Variants of a nanobody designed against a C39 family peptidase

The target was a C39 family peptidase from Lactobacillales: MTRLYNKYVNWHHYTLDQNEKNVISKQGWKIEGTGWYAMPNSAPNPTPAPAPSNEKVLNVPVIWQGNTMLCEGASLLEGLHYKGVATNQNLTSFVNYMPRANDNNPYHGYSGEWRYNVNGTYQGMMPDPVVKWAKNVGGNAVNITGSGTNGIKNEIRNGNPVVTWITYNYASPQFKQMPWGRAVWNGHVVLVDGFKNGAYHVVDPVFGAKWINASTYERAFNVTGMAVAVR

The starting binder was a 121-residue nanobody: QVQLVESGGGLVQAGGSLRLSCTASGYSISYLNMAWYRQAPGKERELVAAINIGGGTGYADSVKGRFTISRDNTKNTVSLQMDSLKPEDTAVYYCNALDHSIPFRNGKSFWGQGTQVTVSS

Backbone model:
Amino acid sequence: MTRLYNKYVNWHHYTLDQNEKNVISKQGWKIEGTGWYAMPNSAPNPTPAPAPSNEKVLNVPVIWQGNTMLCEGASLLEGLHYKGVATNQNLTSFVNYMPRANDNNPYHGYSGEWRYNVNGTYQGMMPDPVVKWAKNVGGNAVNITGSGTNGIKNEIRNGNPVVTWITYNYASPQFKQMPWGRAVWNGHVVLVDGFKNGAYHVVDPVFGAKWINASTYERAFNVTGMAVAVR
Amino acid sequence: QVQLVESGGGLVQAGGSLRLSCTASGYSISYLNMAWYRQAPGKERELVAAINIGGGTGYADSVKGRFTISRDNTKNTVSLQMDSLKPEDTAVYYCNALDHSIPFRNGKSFWGQGTQVTVSS
Repeated sequence: MTRLYNKYVNWHHYTLDQNEKNVISKQGWKIEGTGWYAMPNSAPNPTPAPAPSNEKVLNVPVIWQGNTMLCEGASLLEGLHYKGVATNQNLTSFVNYMPRANDNNPYHGYSGEWRYNVNGTYQGMMPDPVVKWAKNVGGNAVNITGSGTNGIKNEIRNGNPVVTWITYNYASPQFKQMPWGRAVWNGHVVLVDGFKNGAYHVVDPVFGAKWINASTYERAFNVTGMAVAVR
Repeated sequence: QVQLVESGGGLVQAGGSLRLSCTASGYSISYLNMAWYRQAPGKERELVAAINIGGGTGYADSVKGRFTISRDNTKNTVSLQMDSLKPEDTAVYYCNALDHSIPFRNGKSFWGQGTQVTVSS
């Protein structure tokens, strides 16, 4: 039991440290510009293998969360519906399959009130319970926390949208120490279903589908690097 | 300070219709996600319908196909058309507004006082 809680806490701390290192290393890299990817300083390659696609959009339909605090559930259900799973569920009925945290720990299930906003309280859940939620309805989801934005792009290339934890409005993180760990207090969850040079396509259950500048998205995502692929 | 006032509740026979209205003052609803919640005695308050600032809508399973949410930003109102009413729709209905510009955990939610809907057999 001590090793399990240490792995759970260490995983959270390791992910945050890795995400902070990823953000710092990417701060020296620019994708800004009006054009697409330019080849930096490379010698000609006479017979290159075909490059992986650097652009793809799955066009997942949005599922609105309304005034609920179910950004995780709405984003997950967007991905599941795209995969043809739980297509008879809307967000309200999908809650019937939602893991709840008996101990108010969002790593174990949904913590807090989900039906509406309660100011000053933590309301949400982390990747592992989201994976369990998908399994409860016959879905195939995988916690890919720590795989970075390259992991997101690879899943999308394979036709797999990705549920991602970001800061709300891509703002600087607000942290609060909770009994279960350090919370990103201004957290939000969106589905990523596409990318192109300089941008990610998100399906946001609050703001809808849109293109987000890559550096803006990456700063918000890299705070935790938490992600769940919907396969 | 946003204030929400509901109207249009009352007593109706099963199979009947009602239209609820929620008028906001002190702020434009064009910047707010609007929703209707309901609460029956001894039960949890539950989401019935929501409409975002872009007009996207969502409904609880129990009301889908029978209820329609709409907004009129020029009149600063959100409405709930309730058709084919059932006794289990009996509840206090609350208008809810959520301010988009504030992070969820620091977000600001506003509630009306509620309007009673009673559906008799």

The site consisted mostly of target loops. Target N67 lay against binder N33, A35, Y37, N96 and L98, while the nanobody framework met target R115 and Y116. The binder's CDR3 loop covered a largely hydrophobic patch around target M69, Y168, V206 and F207, and extended to target W185 and the stretch from N117 to Q123. Numbering is sequential along each chain and follows no antibody scheme.

All structures and effects on binding were computed, so they are plausible estimates rather than measurements. Each candidate was compared with the current lead, initially the starting binder.

1. The mutation A97->Q enlarged a residue at the base of CDR3 that only grazed target N67. When it was introduced, the predicted verdict for binding was severe impairment, and it was discarded. The complex could not be modelled with confidence, leaving no contacts to explain the result. Glutamine may simply have been too large for this position.

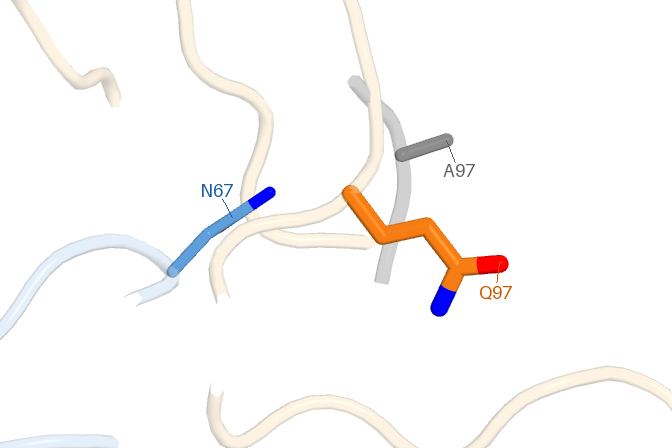
Binder A97->Q beside target N67, with the variant laid onto the earlier pose; the old side chain is gray, the new one orange and the target blue. Throughout, dashed lines are the polar contacts of just the one model drawn; the discussion ignores those that don't recur across predictions.

2. In CDR3, N106->V replaced an amide that formed hydrogen bonds with target Q174 and W185. Predicted binding by this variant resembled that of the current lead, which was retained. The pose shifted, valine merely brushed target N117 and W185, and binder Y37 no longer rested against target R115. Since a valine side chain cannot form hydrogen bonds, those of the asparagine appeared dispensable.

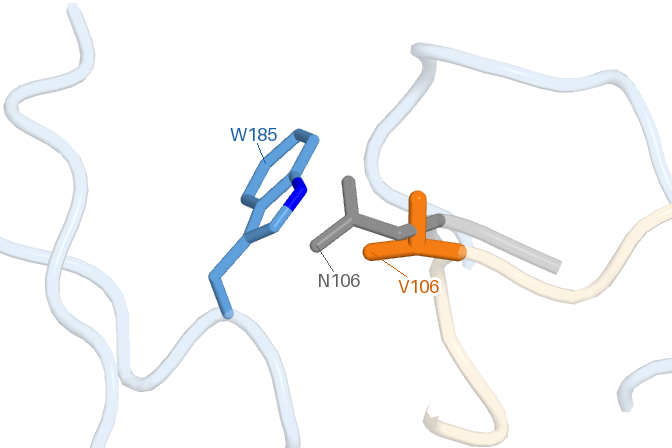
Binder N106->V beside target W185, with the old binder laid onto the new pose.

3. F104->I altered a CDR3 residue that lay among target Q65, M69, C71, Y168, H188 and V206, its backbone hydrogen-bonded to target N117. Under this mutation, the modelled interface became neither stronger nor weaker, and phenylalanine stayed. Isoleucine kept only the contact with target M69, and binder R45 lost its backbone bond to target R115. The contacts did not explain why so much packing could be spared.

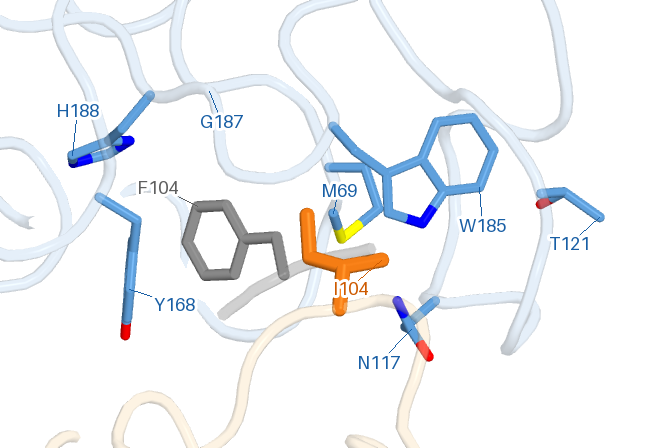
Binder F104->I among target M69, N117, T121, Y168, W185, G187 and H188.

4. S101->R placed a long, positively charged side chain at a CDR3 position with no consistent target contact. The computed call was better binding, and the candidate became the current lead. Arginine made only glancing contact with target Y168 and N169, while the backbone bond from binder R45 to target R115 disappeared. These changes offered no clear reason for the gain.

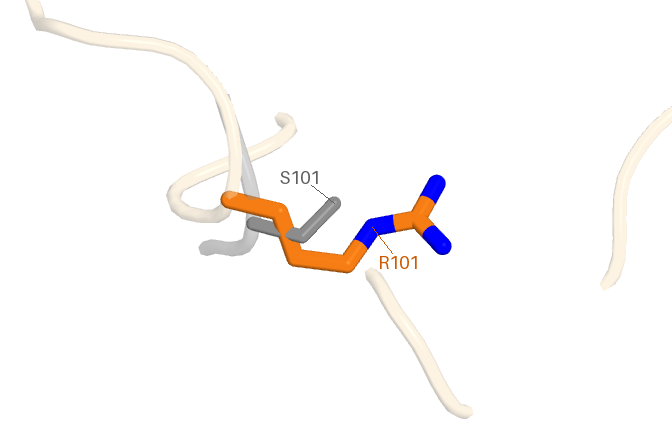
Binder S101->R, with no target residue close enough to be drawn.

5. H100->T changed the neighbouring CDR3 residue, which leaned on target V206 and hydrogen-bonded to target Y168 through both backbone and side chain. The predicted outcome was a gain of affinity, and the mutation was carried forward with R101. In a shifted pose, threonine preserved the backbone bond and lay against target F207. A more compact side chain may have let the loop settle better on this aromatic surface.

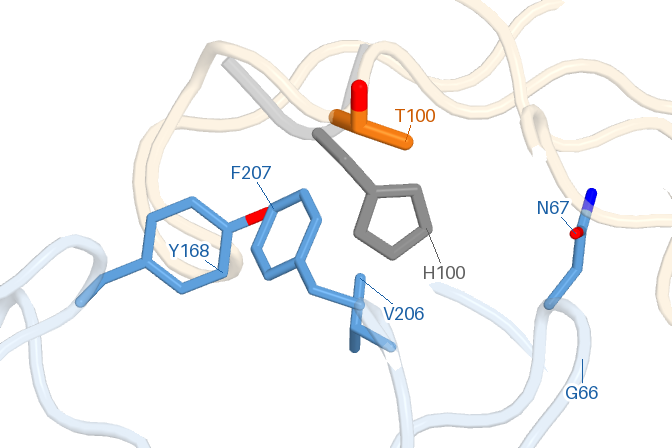
Binder H100->T with target G66, N67, Y168, V206 and F207.

6. G107->P replaced a CDR3 glycine that lightly touched target N117 and N119. Relative to the current lead, the candidate was predicted to bind worse and was dropped. Proline skimmed target N119, and the pose moved. Binder F104 lost target M69 and its backbone bond to N117, meeting Q174 and N186 instead; binder P103 left target N186, and binder R105 gained a hydrogen bond to target Q174. Proline probably restricted a backbone conformation that positioned the rest of the loop.

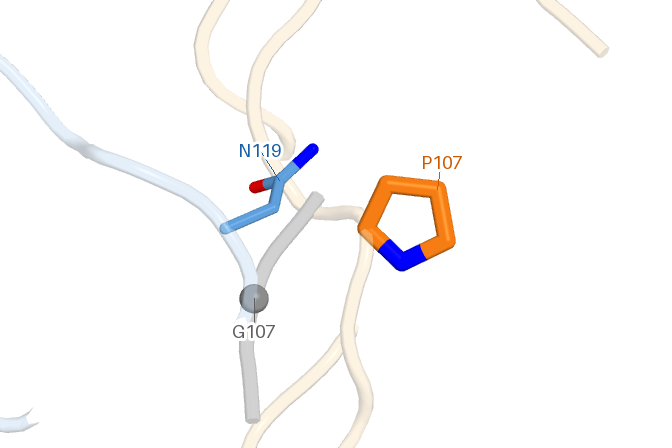
Binder G107->P beside target N119, with the old binder laid onto the new pose.

7. T100->P exchanged the threonine that contacted target F207 and made a backbone hydrogen bond to target Y168. With proline introduced, the predicted verdict was no change in binding, so threonine remained. Both interactions survived a shift in pose, while binder A50 reached target W64 and binder R105 bonded to the backbone of target V184. Position 100 thus seemed to suit a compact residue, with no need for a hydroxyl group.

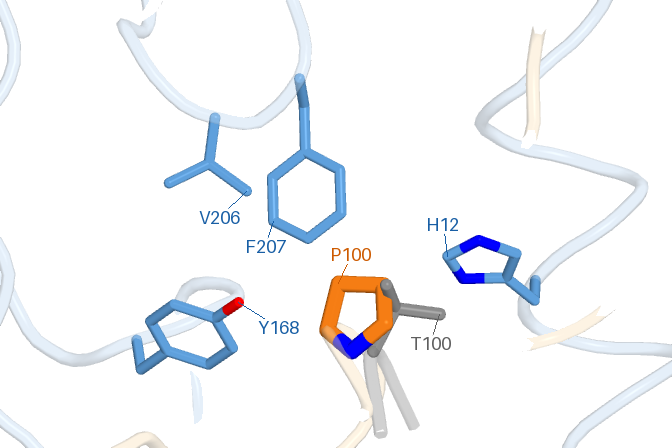
Binder T100->P with target H12, Y168, V206 and F207, the old binder laid onto the new pose.

8. In CDR2, T57->Y put an aromatic ring where threonine had grazed target W64. Computed binding by the variant was close to that of the current lead, and it was not adopted. Tyrosine likewise only grazed W64, although binder A50 and I53 gained contacts with target G66 and F207, respectively. The ring apparently found little additional surface to cover.

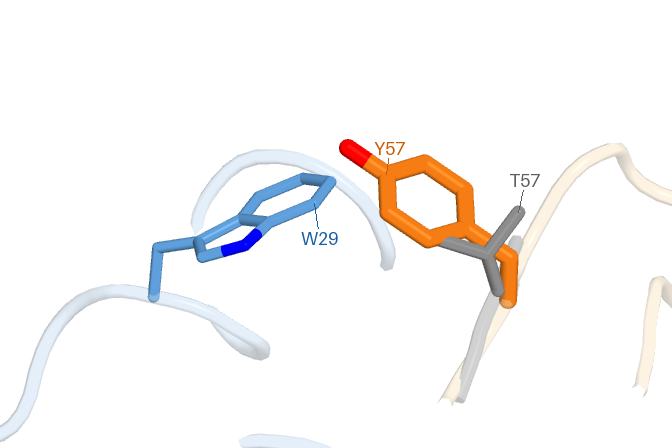
Binder T57->Y with target W29, the old binder laid onto the new pose.

9. I102->Q substituted a polar residue for a CDR3 isoleucine in marginal contact with target Y168. Under this mutation, the interface was predicted to be about as strong as before, and the current lead stood. Glutamine touched Y168 just as lightly, and binder L98 lost its packing against target N117. Position 102 probably contributed little hydrophobic burial.

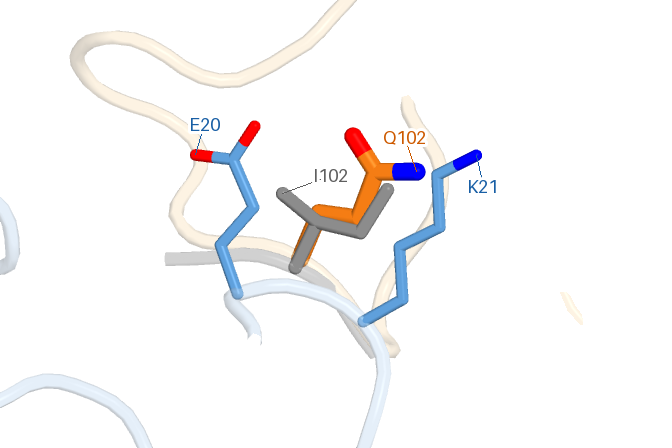
Binder I102->Q with target E20 and K21, the old binder laid onto the new pose.

10. G56->N added a side chain at a CDR2 position that had no stable contact with the target. The call was for better predicted binding, and N56 joined T100 and R101 in the current lead. Asparagine rested against target W64. The broad indole ring of tryptophan can accommodate a flat amide, and this added packing plausibly accounted for the gain.

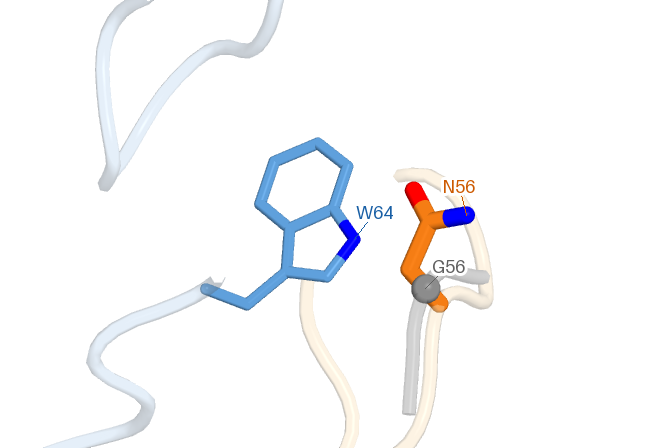
Binder G56->N beside target W64.

11. R105->Q shortened a well-connected CDR3 residue. The arginine lay along target T121, Y122 and W185, its side chain hydrogen-bonded to the target backbone at Q123, V184 and W185, and its own backbone bonded to target G120 and W185. The predicted outcome was essentially unchanged affinity, and arginine was kept. Glutamine retained the G120 bond and the W185 packing, while binder T100 gained contact with target V206. The arginine's polar bonds may have done little more than repay the cost of shedding water.

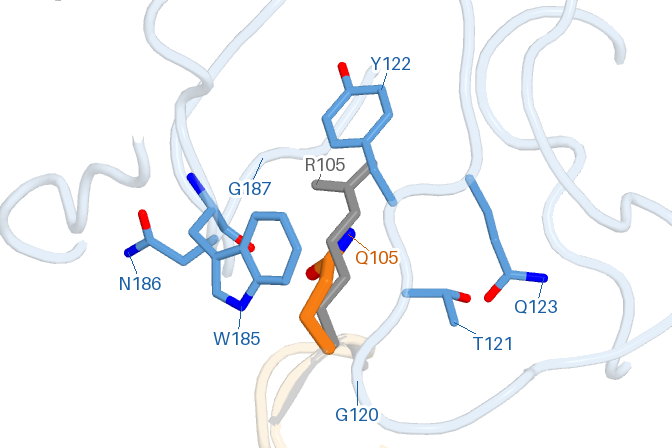
Binder R105->Q with target G120, T121, Y122, Q123, W185, N186 and G187.

12. Near the end of CDR3, S109->L replaced a serine that sat against target N117 and made a backbone hydrogen bond to target N119. Against the current lead, the candidate was expected to bind worse and was set aside. Leucine contacted target Y116 and N117, but the N119 bond vanished, as did binder L98's packing with target N117 and binder R105's backbone bond to target G120. The added bulk probably disturbed the fit of CDR3 along this polar loop.

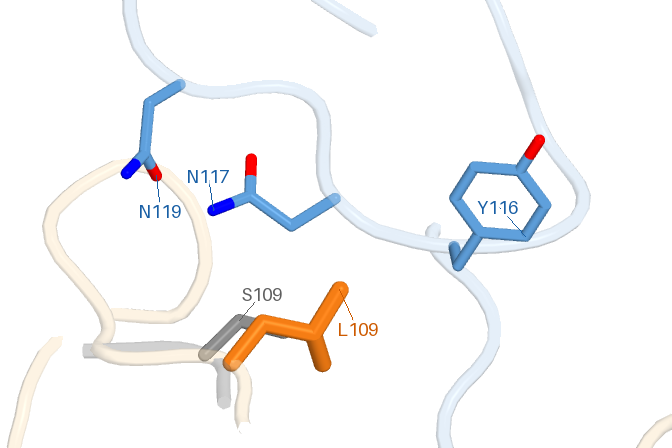
Binder S109->L with target Y116, N117 and N119.

13. R101->N removed the charge from a CDR3 residue that now only brushed target N169. Once it was introduced, the computed verdict was no appreciable change in binding, and arginine stayed. Asparagine had no persistent target contact, but binder F104 met target H188 and binder K108 hydrogen-bonded to target Y168. The earlier advantage over serine therefore seemed not to require a positive charge.

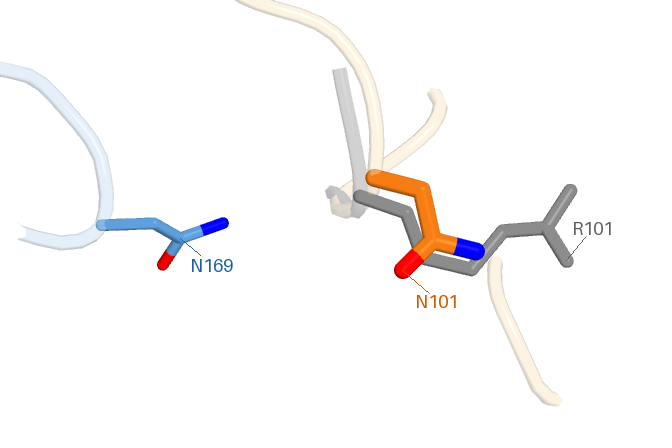
Binder R101->N beside target N169.

14. I102->R brought a charge to the position where isoleucine skimmed target Y168. Modelled binding by this variant roughly matched that of the current lead, which was left unchanged. Arginine made similarly faint contact, and binder R105 lost the bond from its backbone to target W185. Together with the glutamine candidate, this suggested a peripheral position tolerant of varied chemistry.

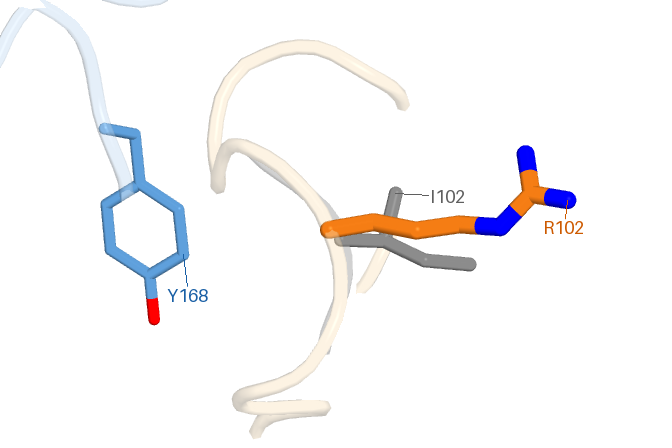
Binder I102->R beside target Y168.

15. F104->M put a flexible chain in place of the ring, which in the current lead contacted target M69, Y168 and V206 while the backbone bonded to target N117. Under this mutation, the predicted interface neither strengthened nor weakened, and phenylalanine was retained. Methionine preserved all but the V206 contact, although binder R105 lost its hydrogen bonds with target G120 and W185. As with isoleucine, a hydrophobic side chain reaching target M69 appeared sufficient.

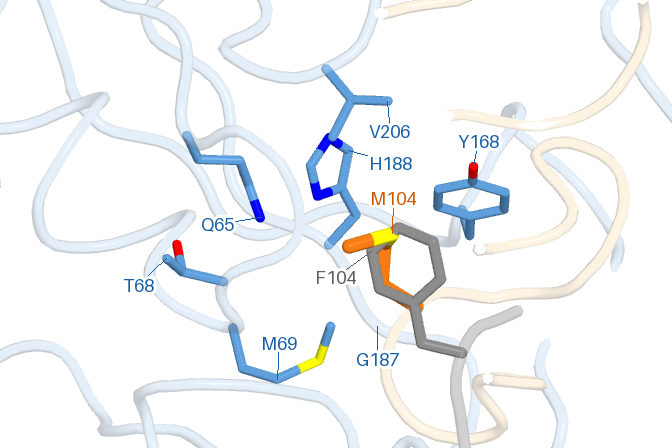
Binder F104->M among target Q65, T68, M69, Y168, G187, H188 and V206, the old binder laid onto the new pose.

16. L98->E introduced a carboxylate near the base of CDR3, where leucine nestled against target N67 and N117. Compared with the current lead, the candidate was predicted to bind far worse and was rejected. No reliable model of the complex emerged, so the cause remained uncertain. Burying a charge between neutral side chains, without a compensating partner, would probably have been costly.

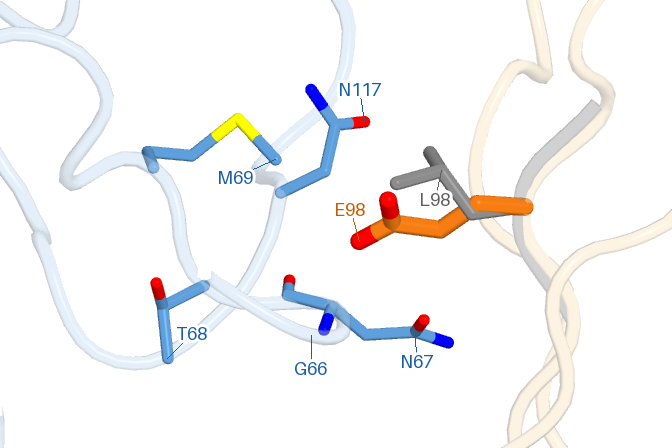
Binder L98->E with target G66, N67, T68, M69 and N117, the variant laid onto the earlier pose.

The best design overall was candidate 10, which combined G56->N, H100->T and S101->R. Its interface was modelled with confidence, and it was predicted to bind far better than the starting nanobody.

Its sequence was: QVQLVESGGGLVQAGGSLRLSCTASGYSISYLNMAWYRQAPGKERELVAAINIGGNTGYADSVKGRFTISRDNTKNTVSLQMDSLKPEDTAVYYCNALDTRIPFRNGKSFWGQGTQVTVSS

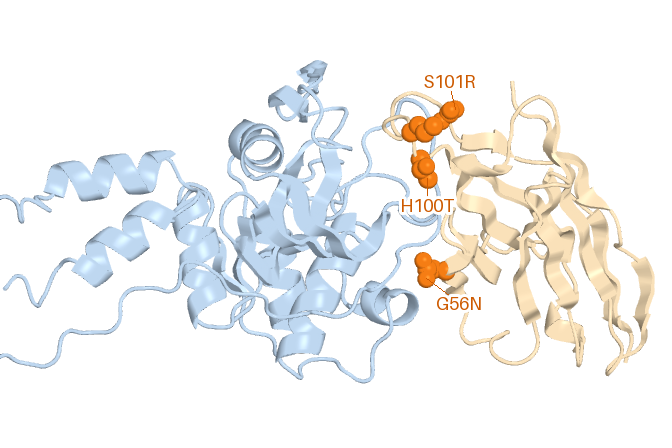
The whole final complex, with the target pale blue, the binder pale orange and the side chains that differ from the start as orange spheres.

Taken together, the predictions favored a binder that enclosed target N67 with hydrogen bonds from N96 and the backbone of N33, and with packing from A35, Y37 and L98. Framework residues Y37, E44 and W111 covered target R115 and Y116, and binder D61 bonded to target N90. Of these binder positions only 98 was varied, so the importance of the others rested on modelled contacts alone.

Elsewhere, the predictions favored a compact threonine or proline at binder position 100, beside target Y168 and F207, and asparagine over glycine at 56, against target W64. Arginine or asparagine was preferred to serine at 101, for reasons the contacts left open. Every hydrophobic residue tried at 104 reached target M69 and served about equally well, while binder positions 102, 105 and 106 tolerated the replacements tested.

The mutations to avoid lay on the flanks of CDR3. Glutamine for the small A97 and glutamate for the hydrophobic L98 brought the largest predicted losses, followed by proline for the flexible G107 and leucine for the small, polar S109. Preserving the fit against target N67 and the loop around N117 appeared to matter more than accumulating contacts at the tip of CDR3.